Scientist: The target is holo-[acyl-carrier-protein] synthase from Alphaproteobacteria.

Target sequence: MIIGIGTDMTVTARIEASCQRLGNRFLDRIFTSAEQSESITRGSRRMDFLASRFAAKEAVWKAINADRQAVIALNEIEILPDPSGAPKVTLYGSALNVARAKGLKNWQIDISLSDESGLALAFVVFSAP

Starting minibinder: MSNKELTKELMELFKDFMKVMKKMMKEMAKKGEPPDPEDIKSLKEMEEKFMEKAEELIKENNQ

This is the structural model for those sequences.
């Protein structure tokens, strides 16, 4: 059963501006330490990577929290590449609790990411058997 | 259809939507920077239309 879907569009320049204005306060509030470390390996593509993860986190948040009842921090939603390079979503804290409450033992998140010309886009399907 | 089949169909719908969005972004980039507010509004309207179609597909499968 599909429980929820979510999408988000993030302009990379918005993320870059937030990083310039707020520095580590912005990064630590939104991104996990693992995501921040991975972003550094991306060199000139660092801001594209962060915008992609911001869009992914927002899409996941919308998919699992469609009734908007839970307080979920975006750094509780982690998106990192698996060994094949595909995006893997890991949930922590309140995000994990919400997914378990709505999706029971066998909840699943499927995600697709894309970027182009300073735009990051994400689509998420939240489901359970 | 099954949950897996519906998920695949939604992801295919998203891929088609992404092709349109990428084309629009490339055309907007030719105008120079930054994107004007009307261009951003057009992109957001396309995102909303995609979500409406995705939600309709889910509803049709549940009937």
């Amino acid at each position: 059963m599909i429980i929820g879907i979510g999408t988000d569009m993030t302009v990379t320049a918005r993320i870059e501006a937030s990083c310039q204005r707020l520095g580590n306060r912005f990064l630590d509030r939104i991104f996990t330490s693992a995501e921040q470390s991975e972003s550094i390996t991306r060199g000139s593509r660092r801001m594209d990577f962060l915008a992609s993860r911001f869009a992914a986190k927002e899409a996941v948040w919308k998919a699992i929290n469609a009734d908007r009842q839970a307080v979920i921090a975006l750094n509780e939603i982690e998106i990192l590449p698996d060994p094949s390079g595909a995006p893997k979503v890991t949930l922590y804290g309140s995000a994990l609790n919400v997914a378990r409450a709505k999706g029971l033992k066998n909840w699943q998140i499927d995600i697709s990411l894309s970027d182009e010309s300073g735009l990051a886009l994400a689509f998420v399907v939240f489901s359970a058997p | 259809m099954s949950n897996k089949e519906l998920t695949k169909e939604l992801m295919e719908l998203f891929k088609d939507f992404m092709k349109v969005m990428k084309k629009m972004m490339k055309e907007m980039a030719k105008k120079g920077e930054p994107p004007d507010p009307e261009d951003i509004k057009s992109l957001k309207e396309m995102e909303e239309k995609f979500m409406e179609k995705a939600e309709e597909l889910i509803k049709e499968n549940n009937q």

Colleague: All structures and outcomes here are computed, with no experiment to support them.

Scientist: What does T7I+P35L do to the binder?

Colleague: The predicted effect is positive, so this becomes the reference. In the first helix, T7 lies against target D110 and V125, while I7 meets D110 and I2. In the loop, L35 grazes target V11, where proline had no lasting contact. Extra nonpolar contact may help, but the substitutions' contributions can't be separated.

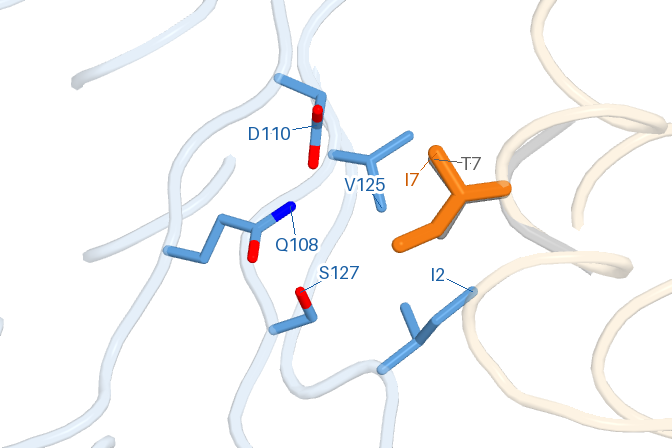
T7I near target I2, D110 and V125, with the old side chain gray, the new one orange and target residues blue. The close-ups each come from a single predicted structure, whose polar contacts are dashed; the text follows the consensus of the predictions, so the two can differ.

Scientist: And M51P, in the second helix?

Colleague: The predicted effect is neutral, so the reference stands. Methionine touches target I5 and T7, and proline keeps only T7. Proline usually strains a helix, and the contacts don't explain why it is tolerated.

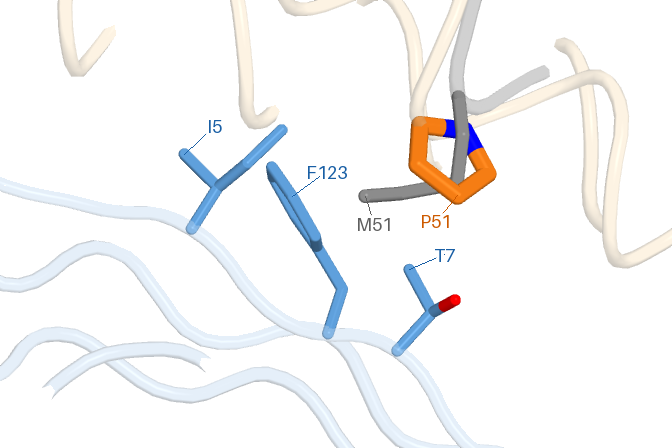
M51P beside target I5, T7 and F123.

Scientist: What about I7T+L10I?

Colleague: That has a negative predicted effect. Back as threonine, position 7 only brushes target I2, D110 and their neighbors. Isoleucine at 10 keeps target F123 but loses V125. The first helix seems to fit this nonpolar patch less snugly, through either substitution or both.

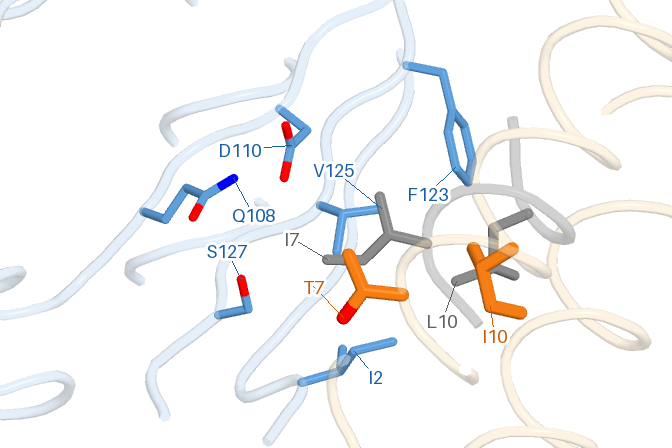
I7T+L10I near target I2, D110, F123 and V125.

Scientist: How does N3D+M51A fare?

Colleague: It is neutral in the predictions. D3 preserves asparagine's hydrogen bond to the backbone of target M1. A51 hardly reaches target I5 and T7, again suggesting that methionine's bulk is dispensable.

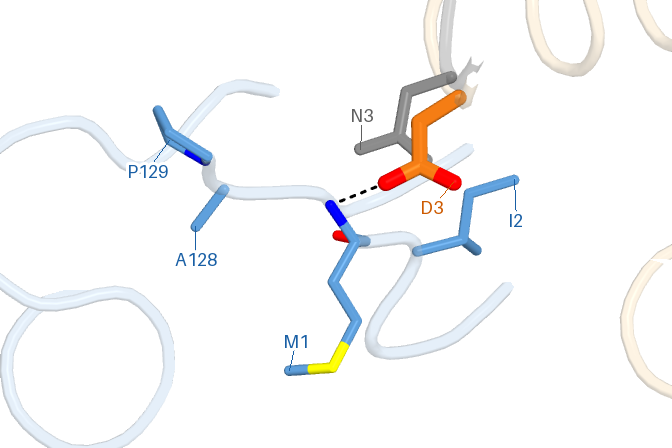
N3D beside target M1, I2 and A128.

Scientist: What happens with M11E?

Colleague: The predicted effect is positive, making this the new reference. Methionine's contacts with target D110, I111 and F123 go, and glutamate sits near D110, whose like charge should repel it. That doesn't explain the gain. Binder N62 does newly touch target M1 and I2, hydrogen bonding to the I2 backbone, so a shifted fit might contribute.

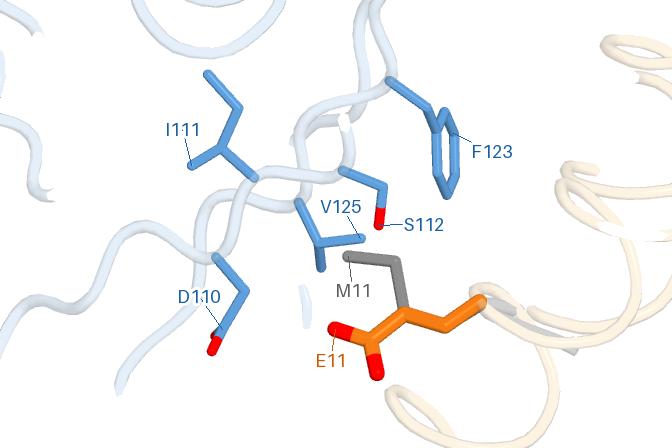
M11E near target D110, I111 and F123.

Scientist: And N3Q+M18A?

Colleague: Here the predicted effect is positive, and the reference now includes both. Like asparagine, Q3 hydrogen bonds to the backbone of target M1 and A128. A18 only skims target S114, where methionine rested. Binder F14 gains target L113 and S114, and binder M21 gains L119, although the N62 contacts disappear. The smaller alanine may let the helix settle closer, but neither substitution appears alone.

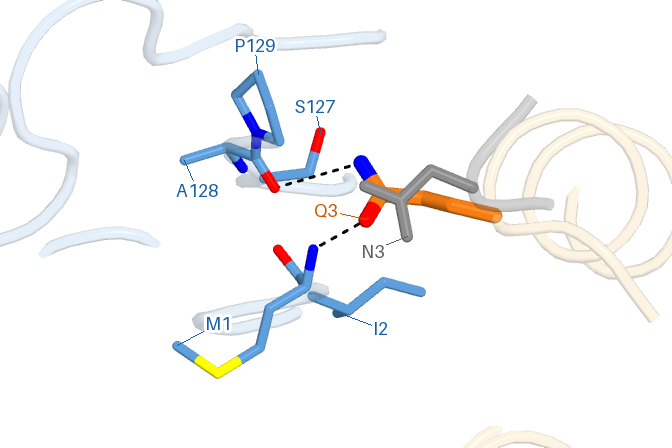
N3Q beside target M1, A128 and P129.

Scientist: Does K26R change anything?

Colleague: The predicted effect is negligible. Lysine, late in the first helix, grazes target S117, and arginine grazes E116 instead. Both keep the positive charge and are marginal to the interface.

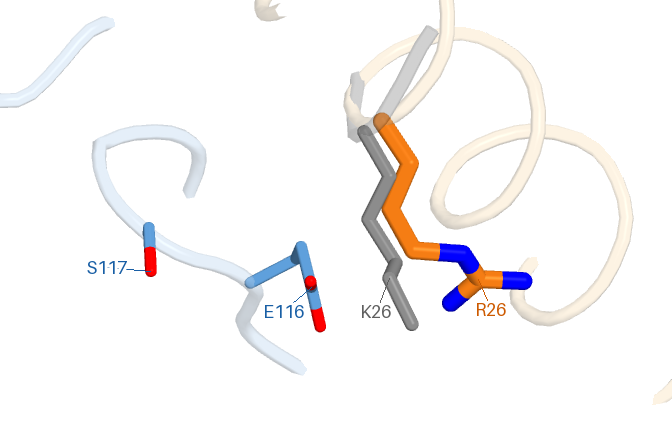
K26R near target E116 and S117.

Scientist: How about F17E+E47D?

Colleague: The predicted effect is strongly negative. F17 covers target L121, whereas glutamate makes no lasting contact. In the second helix, the shorter D47 hydrogen bonds to target T7 but loses M9, including a backbone hydrogen bond. A charge replacing a ring beside leucine is a plausible cause, though D47 may share the blame.

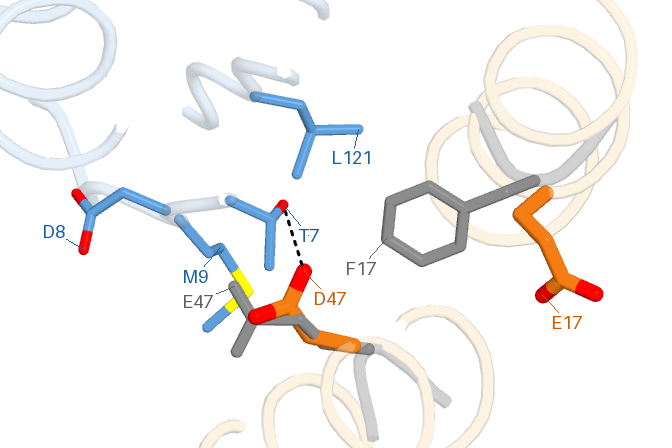
F17E+E47D near target T7, M9 and L121.

Scientist: What comes of D36T+E47L?

Colleague: The predicted effect is neutral. Loop position 36 stays clear of the target either way. L47 gives up the hydrogen bond to target M9 but lies along T7, D8 and M9, so close packing may compensate.

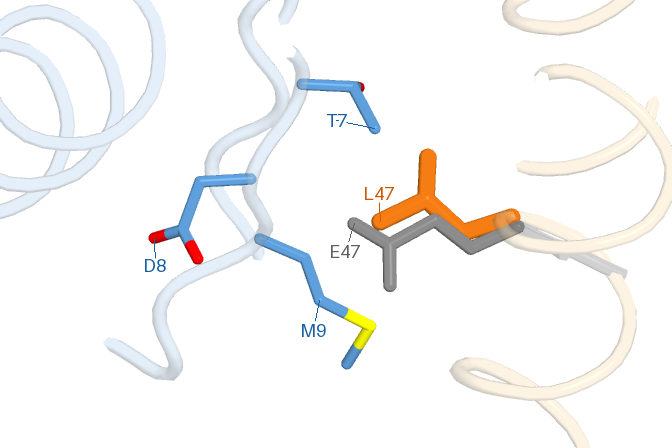
E47L beside target T7, D8 and M9.

Scientist: And E48Q+M51L?

Colleague: The predictions show no real change. Neither residue at 48 engages the target. L51 retains target I5 and T7 while losing G6 and F123, which fits a forgiving position.

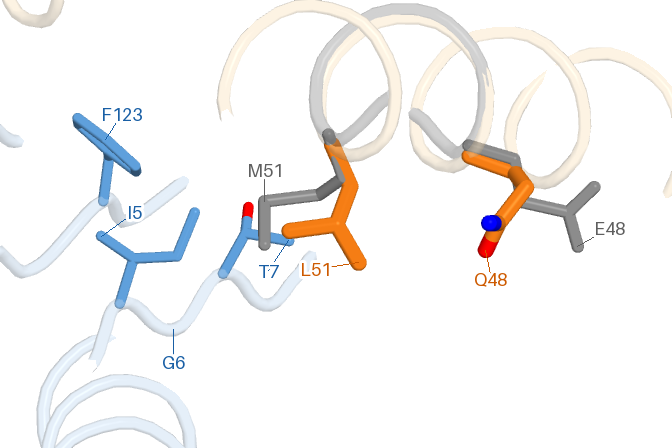
E48Q+M51L with target I5, G6, T7 and F123.

Scientist: What does L10Y+K44A do?

Colleague: It has a large negative predicted effect. Position 44, in the second helix, just brushes target M9 with either residue. Y10 adds target I2 and V125 to leucine's F123 contact, but binder I7, F17 and M21 lose target V125, L121 and L119, respectively. The bulky ring may displace the first helix.

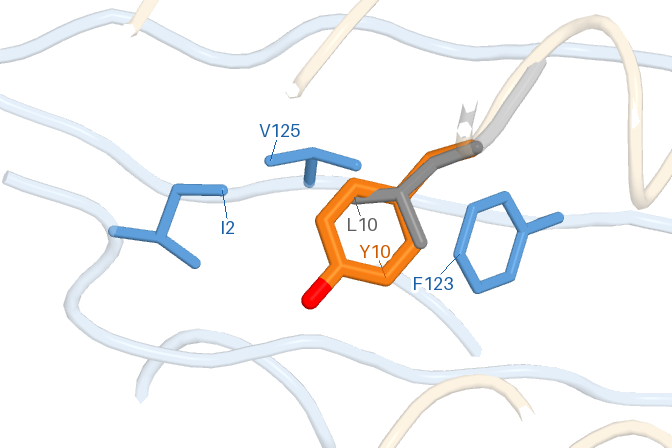
L10Y near target I2, F123 and V125.

Scientist: What about reversing a charge with E55K?

Colleague: The predicted effect is neutral. Both side chains reach only faintly from the second helix to target I5, which offers no charge to pair with.

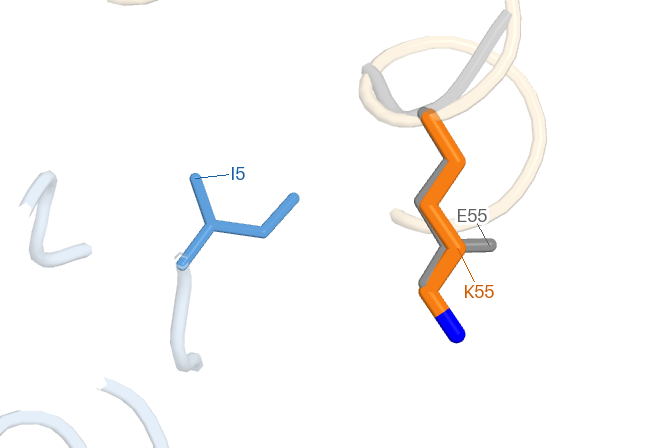
E55K beside target I5.

Scientist: And the combination K26R+E55K?

Colleague: Together their predicted effect is still neutral. R26 now forms a salt bridge with target E116, replacing lysine's light touch on S117, while K55 still skims target I5. A peripheral salt bridge may add little because water competes for both charges.

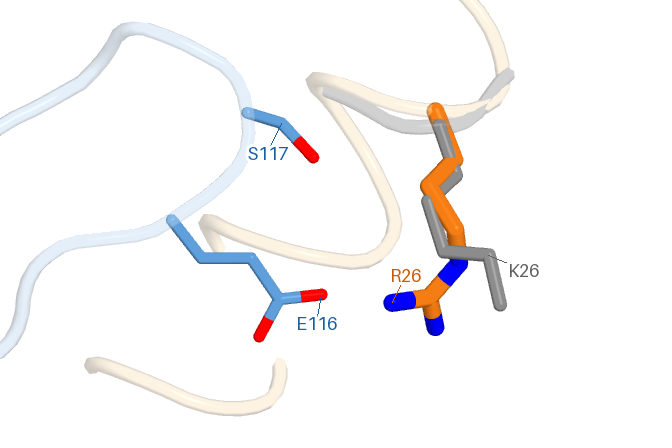
K26R near target E116 and S117.

Scientist: How does M28F+E47L compare?

Colleague: It comes out level with the reference in the predictions. Neither residue at 28, near the first helix's end, holds a target contact. L47 again trades the hydrogen bond for packing along target T7, D8 and M9.

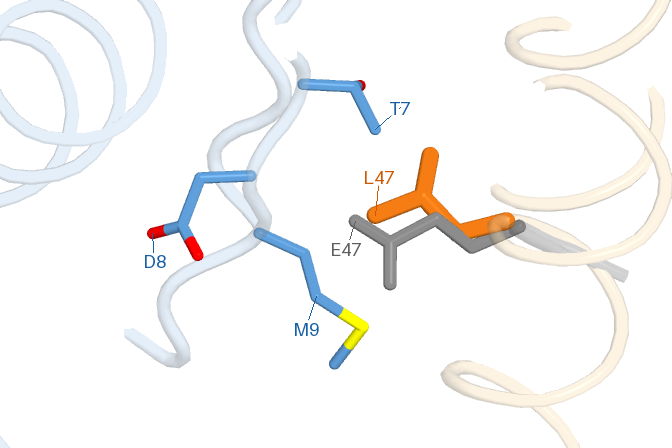
E47L alongside target T7, D8 and M9.

Scientist: What about K44A alone?

Colleague: Its predicted effect is neutral. Lysine and alanine both merely graze target M9. That points to tyrosine as the likely problem in L10Y+K44A, despite its added contacts.

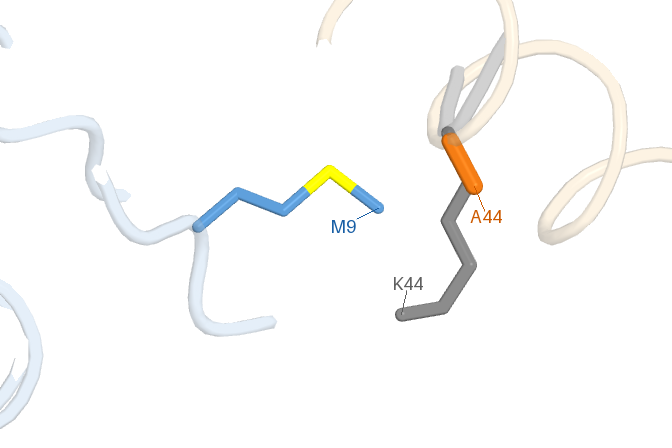
K44A beside target M9.

Scientist: And E11K+F14V?

Colleague: The predicted effect is sharply negative. K11 replaces the like-charge pairing with a salt bridge to target D110. However, F14 spans target S112, L113, S114, L121, A122 and F123, and valine reaches only F123. Losing the ring's broad cover of these strands probably dominates, though lysine's own effect is unknown.

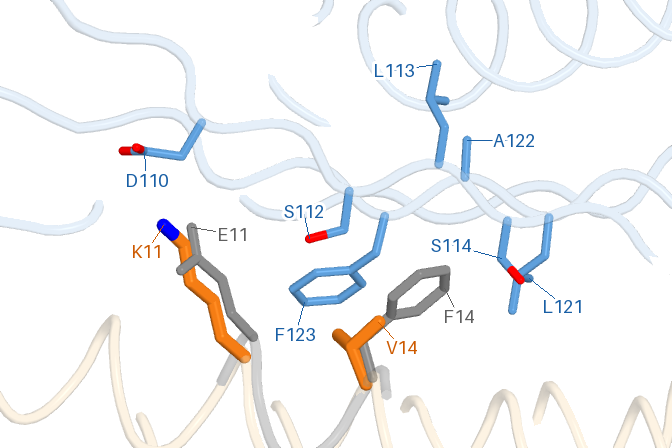
E11K+F14V near target D110, S112, L121 and F123.

Scientist: What happens with F14S+M51I?

Colleague: This design also has a strongly negative predicted effect. S14 keeps only target F123, and I51 only target T7. Since position 51 tolerates proline, alanine and leucine in earlier designs, the missing phenylalanine is the likelier cause.

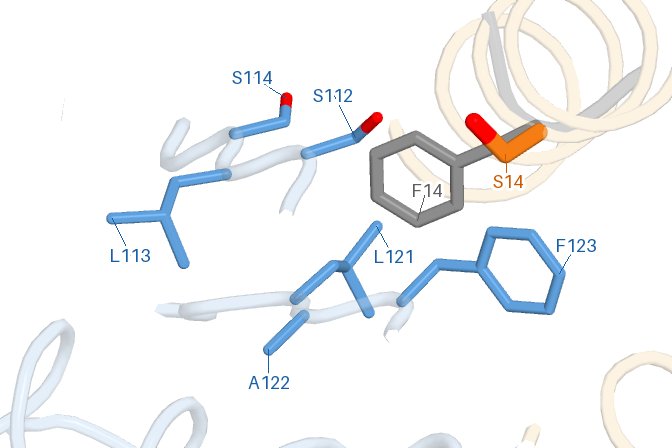
F14S beside target S112, S114, L121 and F123.

Scientist: What about L43Y?

Colleague: The predicted effect is negative. Both residues lean on target M9 from the second helix, so the direct contacts don't explain it. Binder M21 loses target L119, but that also happens in neutral designs. Tyrosine may simply be too bulky or polar here.

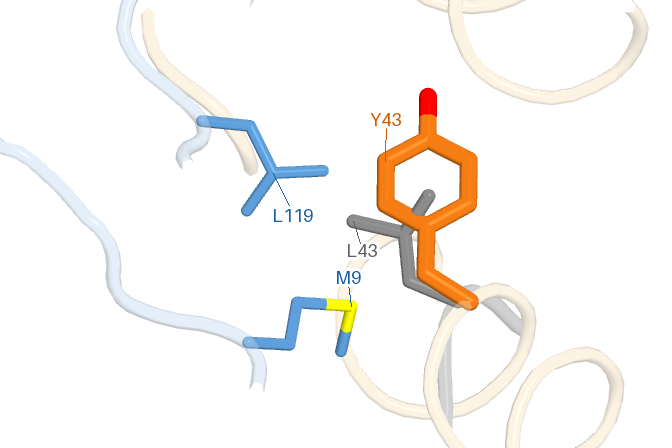
L43Y near target M9 and L119.

Scientist: And M25A+E47L?

Colleague: The predicted effect is neutral, leaving the reference unchanged. In the first helix, A25 keeps methionine's contact with target L119 and loses S117. L47 again lines target T7, D8 and M9. Position 25 apparently needs little bulk.

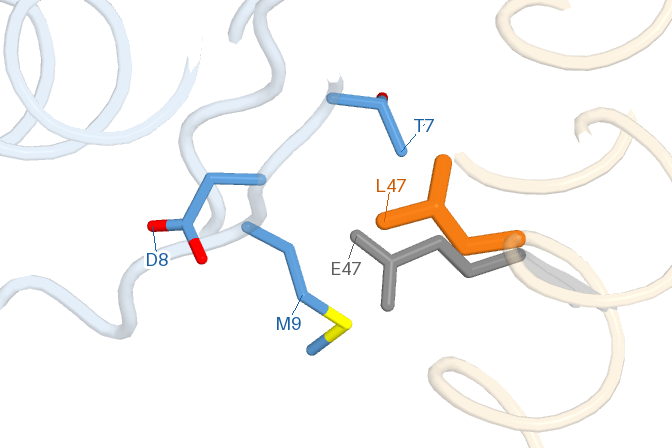
E47L next to target T7, D8 and M9.

Scientist: Which design is best overall?

Colleague: The reference carrying N3Q+T7I+M11E+M18A+P35L. It is predicted to be far better than the start, with a confidently modelled interface.

Final sequence: MSQKELIKELEELFKDFAKVMKKMMKEMAKKGEPLDPEDIKSLKEMEEKFMEKAEELIKENNQ

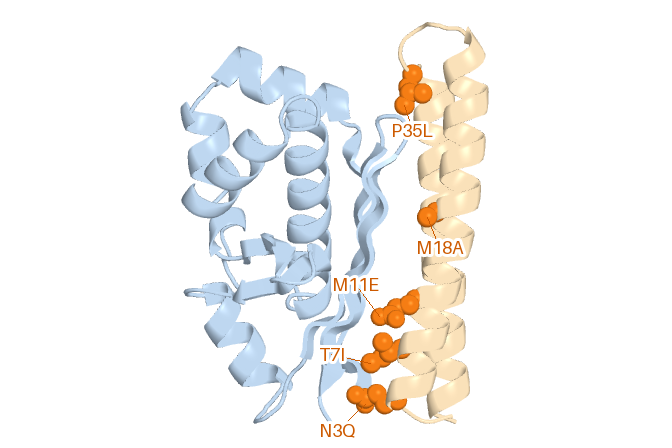
The final complex, with the target pale blue, the binder pale orange and side chains that differ from the start as orange spheres.

Scientist: So what does this target want from a binder?

Colleague: The predictions favor a nonpolar helical face against the target's strands. Its center is binder F14, a large ring spanning target S112 to S114 and L121 to F123. Around it, they favor phenylalanine at 17 over target L121, leucine at 10 on F123, isoleucine at 7 near V125, and leucine at 43 on M9, though the evidence for 7 and 17 comes from paired substitutions.

Glutamate is favored over methionine at binder position 11, for unclear reasons. Q3, which hydrogen bonds to the target backbone, and the small A18 are favored as a pair, while L35 is supported only alongside I7. Position 47 accepts glutamate or leucine, and 25, 26, 44, 51 and 55 tolerate the changes tried.

The predictions argue against small residues at 14, tyrosine at 10 or 43, and probably a negative charge at 17. Added salt bridges bring no evident gain, so preserving the nonpolar fit comes first.